# Side-chain swaps in a minibinder against a Thermus YlxR domain-containing protein

The starting design was a 64-residue minibinder, modelled with its third strand paired against a strand of the target, a YlxR domain-containing protein from Thermus. All structures and effects described here came from computational prediction, with no laboratory measurement.

Target: MKHVPIRMCVACRRRRPKGELLRILVTEEGFVIDPSGKRPGRGAYVCPDSPECRSEKRLRRFAGAKARALAEALAAYLGGEDGQGKDLPAG

Starting design: MITITIYKGGKRYTFRVFLARRDGKVPAIVYIFPENIDDEVFEEFRSIIRKLFKRFKEEEEEEQ

Backbone model:
Amino acid sequence: MKHVPIRMCVACRRRRPKGELLRILVTEEGFVIDPSGKRPGRGAYVCPDSPECRSEKRLRRFAGAKARALAEALAAYLGGEDGQGKDLPAG
Amino acid sequence: MITITIYKGGKRYTFRVFLARRDGKVPAIVYIFPENIDDEVFEEFRSIIRKLFKRFKEEEEEEQ
């Protein structure tokens, strides 16, 4: 039987398979977006498919005063496509 | 956003760095980590970032 690692999103606290989450390294100087999931260090996870999980308000419990900067970086990395609405042929 | 480039072994490694300075406070430094780099290049990049972060902290303390 195959085990799928489960992690908790720091924004919404929902538990999801690790492969569905974006890893963020926590460092003294800030945060590192780690798409590979392989970099050594303390990791946190966030839902990449939910705009709410990259909002400043939802990230404040995890990131404190750095929440807006983290939200901006996540939006830039993920493309902010929740506001596009035109890119999916099936949609 | 700023870009930091490290040259090693004839290869060029580019890192995207986001500095979110708001309201004059110590900036949060968030960066996108390229895949498939070795630990030596990663450590060199982190050294650069730590120096930048330390400078921001020193500036904040001097204002107090």
């Amino acid at each position: 039987m195959k085990h799928v690692p489960i992690r908790m999103c720091v924004a919404c606290r929902r538990r999801r398979p690790k492969g569905e989450l974006l890893r963020i390294l926590v460092t003294e100087e800030g945060f590192v977006i780690d798409p590979s999931g392989k970099r050594p260090g303390r990791g946190a996870y966030v839902c990449p498919d939910s705009p709410e999980c990259r909002s400043e308000k939802r990230l404040r419990r995890f990131a404190g005063a750095k929440a807006r900067a983290l939200a901006e970086a996540l939006a830039a990395y993920l493309g902010g496509e929740d506001g596009q609405g035109k890119d999916l042929p099936a949609g | 956003m700023i870009t930091i480039t490290i040259y090693k072994g004839g290869k060029r490694y580019t890192f995207r760095v986001f500095l979110a300075r708001r309201d004059g406070k110590v900036p949060a430094i968030v960066y996108i980590f390229p895949e498939n780099i070795d630990d030596e290049v990663f450590e060199e990049f982190r050294s650069i970032i730590r120096k930048l972060f330390k400078r921001f902290k020193e500036e904040e303390e001097e204002e107090q």

Binder I29, Y31 and F33 formed backbone hydrogen bonds along target F31 and I33. Beside this pairing, binder F18, A28, V30 and I32 lay against the target's helical surface from K66 to Y77. On the binder's helix, R46 formed a salt bridge with target E29, and F53 rested on target E28 and E29. Each design was made from, and compared with, the best so far, called the incumbent.

## Design 1: Y31→V + R46→E

Binder Y31 joined the strand pairing and leaned on target V32, while R46 bridged to target E29. The predicted change in binding was a decrease. The variant could not be placed confidently, so repulsion between the new glutamate and target E29 was only a plausible explanation.

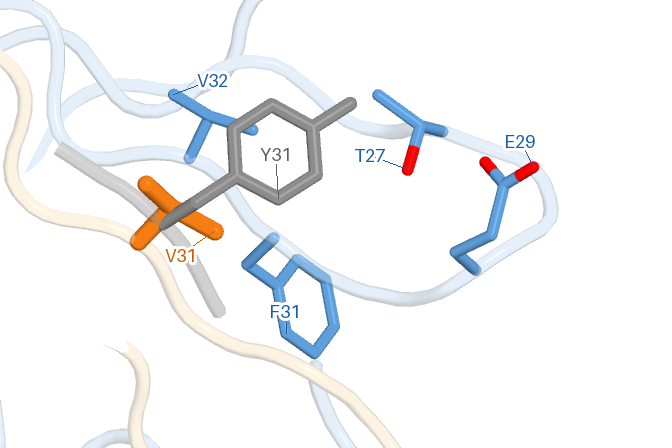
Y31→V near target T27, E29, F31 and V32, with the old side chain gray, the new one orange and target residues blue. The close-ups each come from a single predicted structure, whose polar contacts are dashed; the text goes by what most predictions agree on, which may be fewer bonds.

## Design 2: R22→N + I32→A

Binder R22 had no stable target contact, and I32 lay against target Y77. The swaps left predicted binding about the same and were not kept. N22 grazed target A65, and A32 reached target I33 and Y77, suggesting that a small side chain could serve there.

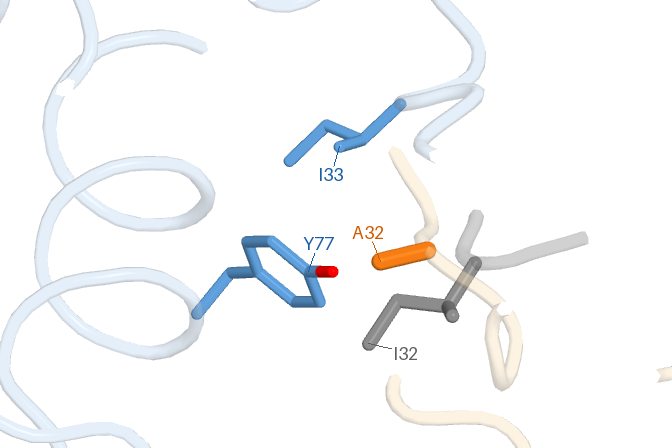
I32→A beside target I33 and Y77.

## Design 3: P27→S + F33→L

Binder P27 lacked a steady partner, while F33 touched target V32 and R39 and hydrogen-bonded to the backbone of target I33. The modelled effect was much stronger binding, and this design became the incumbent. L33 kept those contacts and added target D34, S27 brushed target K66, and binder F53 lost target E28. Leucine may have fitted better, or removing proline may have relaxed the strand; the swaps were not tested separately.

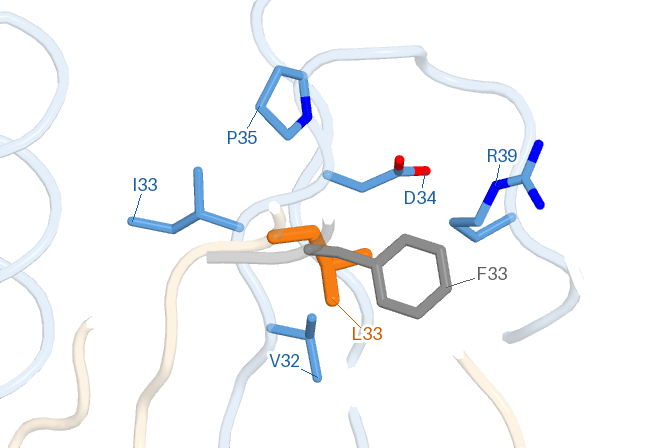
F33→L among target V32, I33, D34, P35 and R39.

## Design 4: V30→S

Binder V30 sat in a nonpolar patch formed by target F31, A69, L70 and A73. Computed binding decreased. Serine hydrogen-bonded to the backbone of target F31 but no longer reached L70 or A73, and binder I29 lost its backbone bond to target F31. The polar contact probably failed to repay these losses.

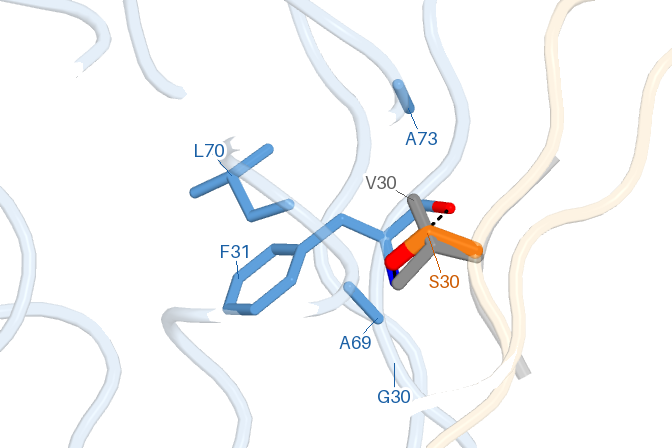
V30→S against target F31, A69, L70 and A73.

## Design 5: R16→Q

Binder R16, on the second strand, only skimmed target A76 and Y77. The swap made predicted binding little different, and the incumbent stayed. Glutamine still skimmed target A76, consistent with a peripheral position that contributed little.

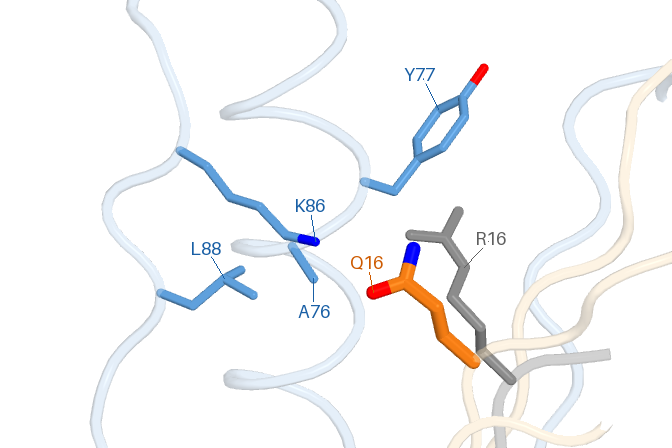
R16→Q near target A76, Y77, K86 and L88.

## Design 6: L19→R + Y31→R

Binder L19 grazed target A69, and Y31 lay on target V32 within the paired strand. The expected effect was much weaker binding. R19 still grazed target A69, while R31 kept tyrosine's contacts and added a hydrogen bond to target T27 and a salt bridge with E29. These apparently favorable contacts did not explain the decline.

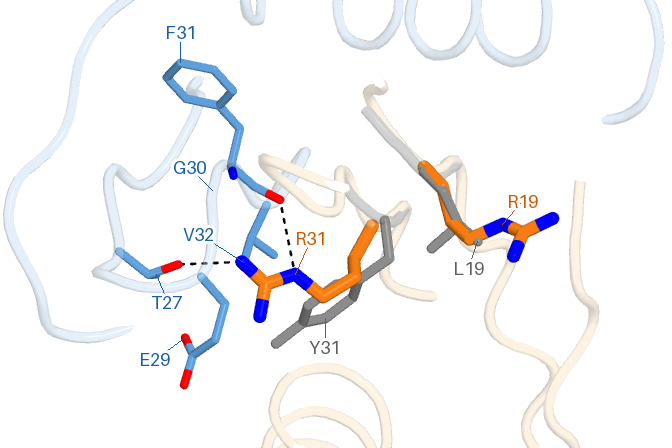
L19→R + Y31→R, with target T27, E29, F31 and V32.

## Design 7: R21→Y

Binder R21, on the second strand, made no lasting contact with the target. Essentially no change in binding was predicted, and the swap was set aside. Tyrosine found no partner either, so the position probably lay outside the interface.

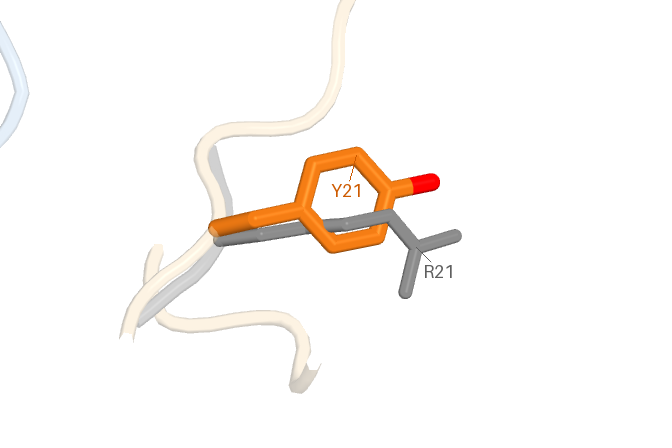
R21→Y, with no target residue near enough to draw.

## Design 8: F42→Q + R46→H

In the incumbent's helix, F42 rested on target R39, and R46 only lightly touched target E29. The swaps made modelled binding weaker. Q42 stayed against target R39 and hydrogen-bonded to it, H46 remained near target E29, and binder L33 lost target D34. Losing either the phenyl ring or arginine's dependable positive charge could have been responsible.

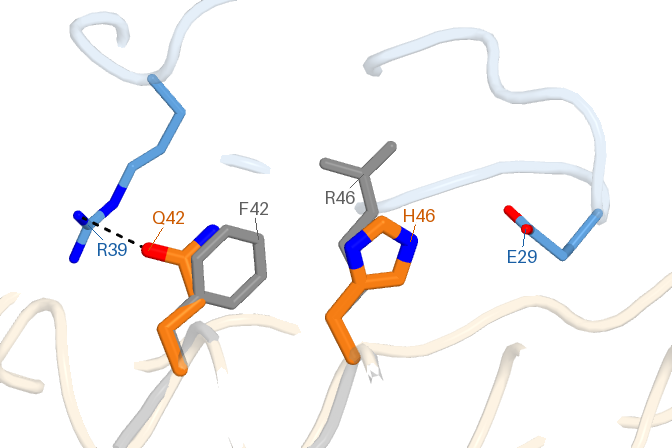
F42→Q + R46→H near target E29 and R39, with the old binder laid onto the new pose.

## Design 9: L33→I + R50→N

Binder L33 nestled against target V32, D34 and R39, and R50 brushed target E29. The likely effect, as computed, was far weaker binding. Both new residues kept the same partners, leaving the drop unexplained by contacts. Isoleucine's branching near the backbone and the loss of positive charge near target E29 were both possible causes.

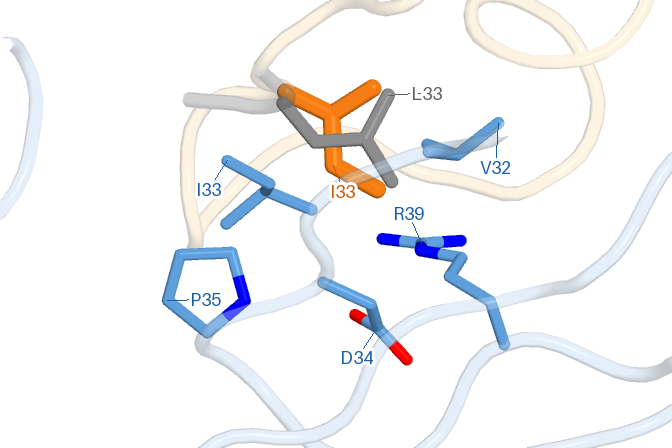
Binder L33→I among target V32, I33, D34, P35 and R39.

## Design 10: R46→L

Binder R46 made only glancing contact with target E29 in the incumbent. The predicted change in binding was a large decrease. Leucine held no steady target contact. This lone swap suggested that arginine mattered more than its light touch implied, perhaps because opposite charges attract without close packing.

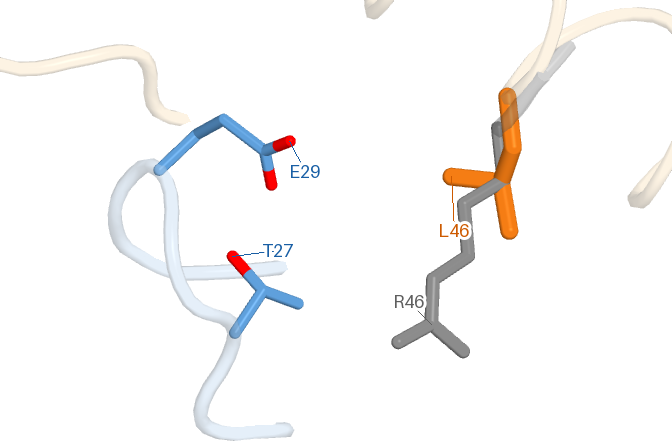
R46→L near target T27 and E29.

## Design 11: Y31→V + E35→K

Binder Y31 leaned on target V32, and loop residue E35 on target P35. The swaps made no clear difference to predicted binding and were not carried forward. V31 lost target V32 but kept its backbone bonds, and K35 still met target P35. The tyrosine ring thus seemed dispensable, pointing to R46→E as the likelier liability in design 1.

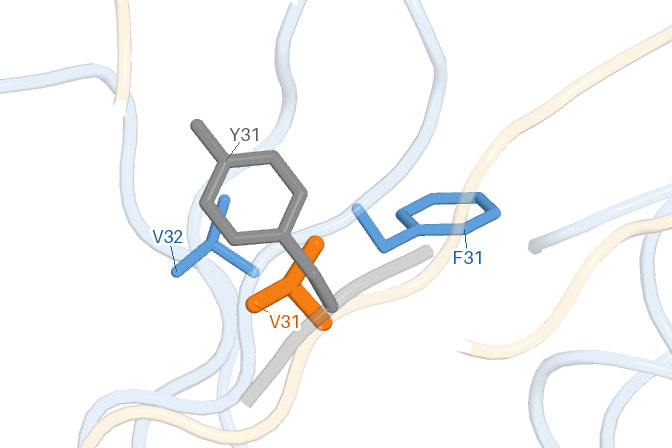
Y31→V beside target F31 and V32.

## Design 12: I37→V

Binder I37, in the loop before the helix, scarcely reached target R39. The expected effect was stronger binding, and this design became the incumbent. V37 formed a backbone hydrogen bond to target R39. Shortening the side chain by one carbon may have let the loop settle closer to that arginine.

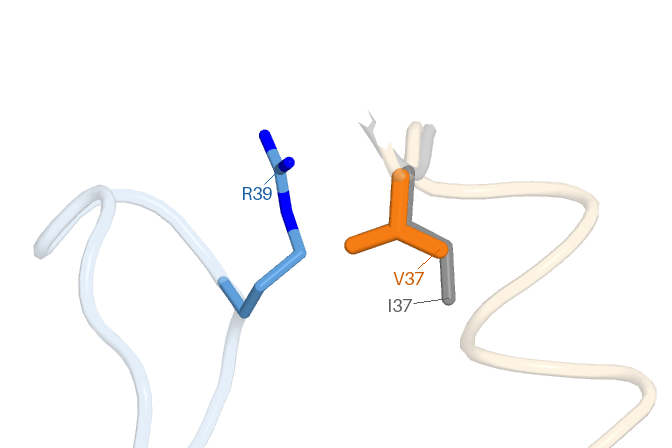
I37→V beside target R39.

## Design 13: V30→D

Binder V30 covered target F31, A69, L70 and A73. Computed binding showed a large decrease, and no reliable pose emerged. Burying a carboxylate against nonpolar residues is costly, and together with the serine result this suggested a need for a hydrophobic side chain.

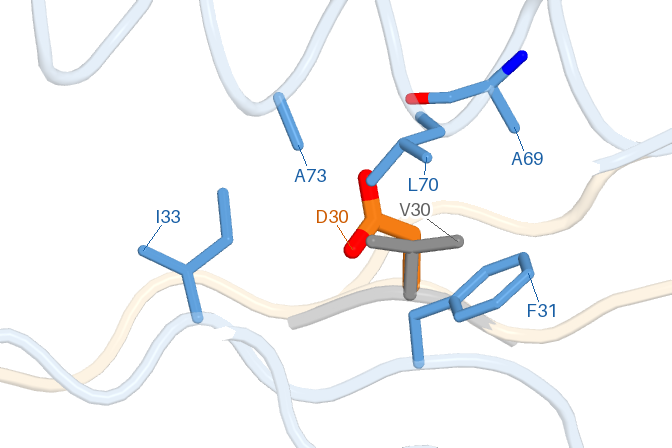
V30→D laid onto the earlier design's pose, near target F31, I33, A69, L70 and A73.

## Design 14: L33→I + F53→N

Binder L33 contacted target V32, D34 and R39, and F53 lay against target E29. The swaps were predicted to make binding much weaker. The new isoleucine lost target R39, N53 had no stable partner, and binder F42 lost contact with target P40. Both designs containing L33→I had fallen sharply, which cast suspicion on that swap without isolating it.

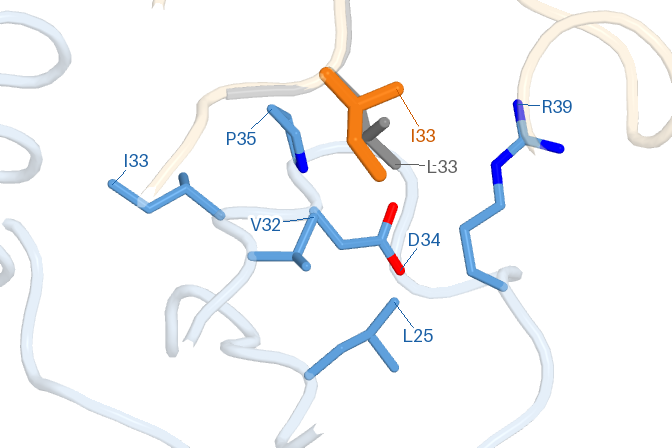
Binder L33→I with target L25, V32, I33, D34, P35 and R39.

## Design 15: L19→I + Y31→A

Binder L19 just reached target A69, and the ring of Y31 rested on target V32. The modelled effect was stronger binding, making this the incumbent. I19 had no steady target contact, and A31 kept only the backbone bonds. Elsewhere, binder R46 gained contact with target T27 and a salt bridge with E29, and binder I29 settled against target E29. Removing the ring may have made room for R46, although L19→I could also have contributed.

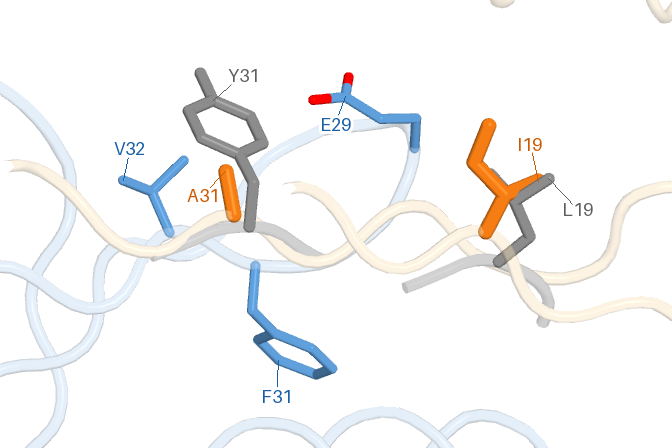
L19→I + Y31→A, with target E29, F31 and V32.

## Design 16: E43→Q + R46→D

Binder E43 grazed target P40, while R46 lay on target T27 and bridged to E29. The predicted change in binding was a steep decrease. D46 put a negative charge close to target E29, and Q43 had no stable partner. Binder I29 lost its packing against target E29, as did F42 against target L25 and P40. Charge reversal was the likeliest cause, in line with the other replacements of R46.

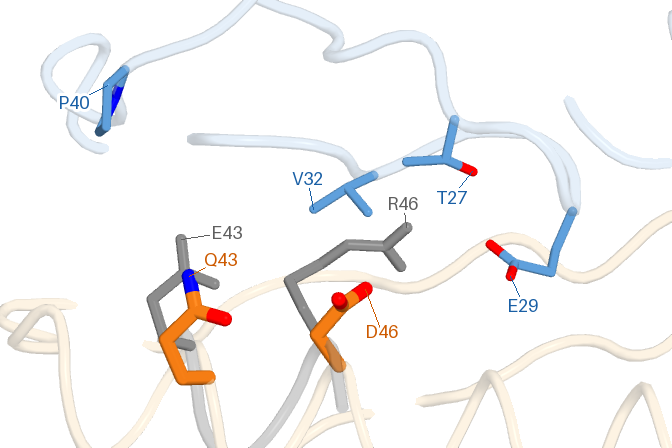
E43→Q + R46→D near target T27, E29, V32 and P40.

## The final design: L19→I + P27→S + Y31→A + F33→L + I37→V

Design 15 was the best overall, combining its own swaps with those of designs 3 and 12. Its interface was modelled with confidence, and its predicted binding was far stronger than that of the starting design.

Final design: MITITIYKGGKRYTFRVFIARRDGKVSAIVAILPENVDDEVFEEFRSIIRKLFKRFKEEEEEEQ

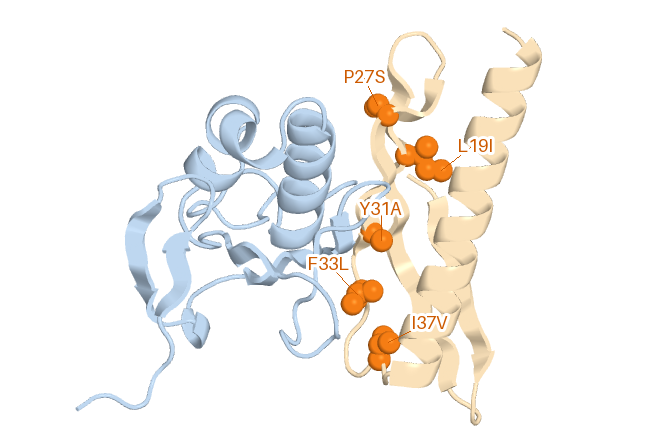
The final complex, with the target pale blue, the binder pale orange and side chains that differ from the start as orange spheres.

## What the target wanted from a binder

The predictions favored backbone pairing through binder positions 29, 31 and 33, flanked by hydrophobic packing. Valine at binder position 30 suited the patch of target F31, A69, L70 and A73, with binder F18 and I32 covering the adjacent helical surface. Alanine sufficed at binder position 31. Leucine at 33 was the best-supported choice, although that position was never changed alone.

Two charged target residues gathered most of the remaining contacts. Target E29 was met by binder R46, supported by I49 and F53, and every design that replaced this arginine lowered predicted binding. Target R39 was held by a backbone hydrogen bond with binder V37, a salt bridge with D39 and packing from F42.

The predictions argued against polar or charged side chains at binder position 30 and neutral or acidic ones at 46. With less certainty, because the swaps came in pairs, they also disfavored isoleucine at 33, arginine at 19 or 31, and replacing binder F42, R50 or F53 with neutral polar residues.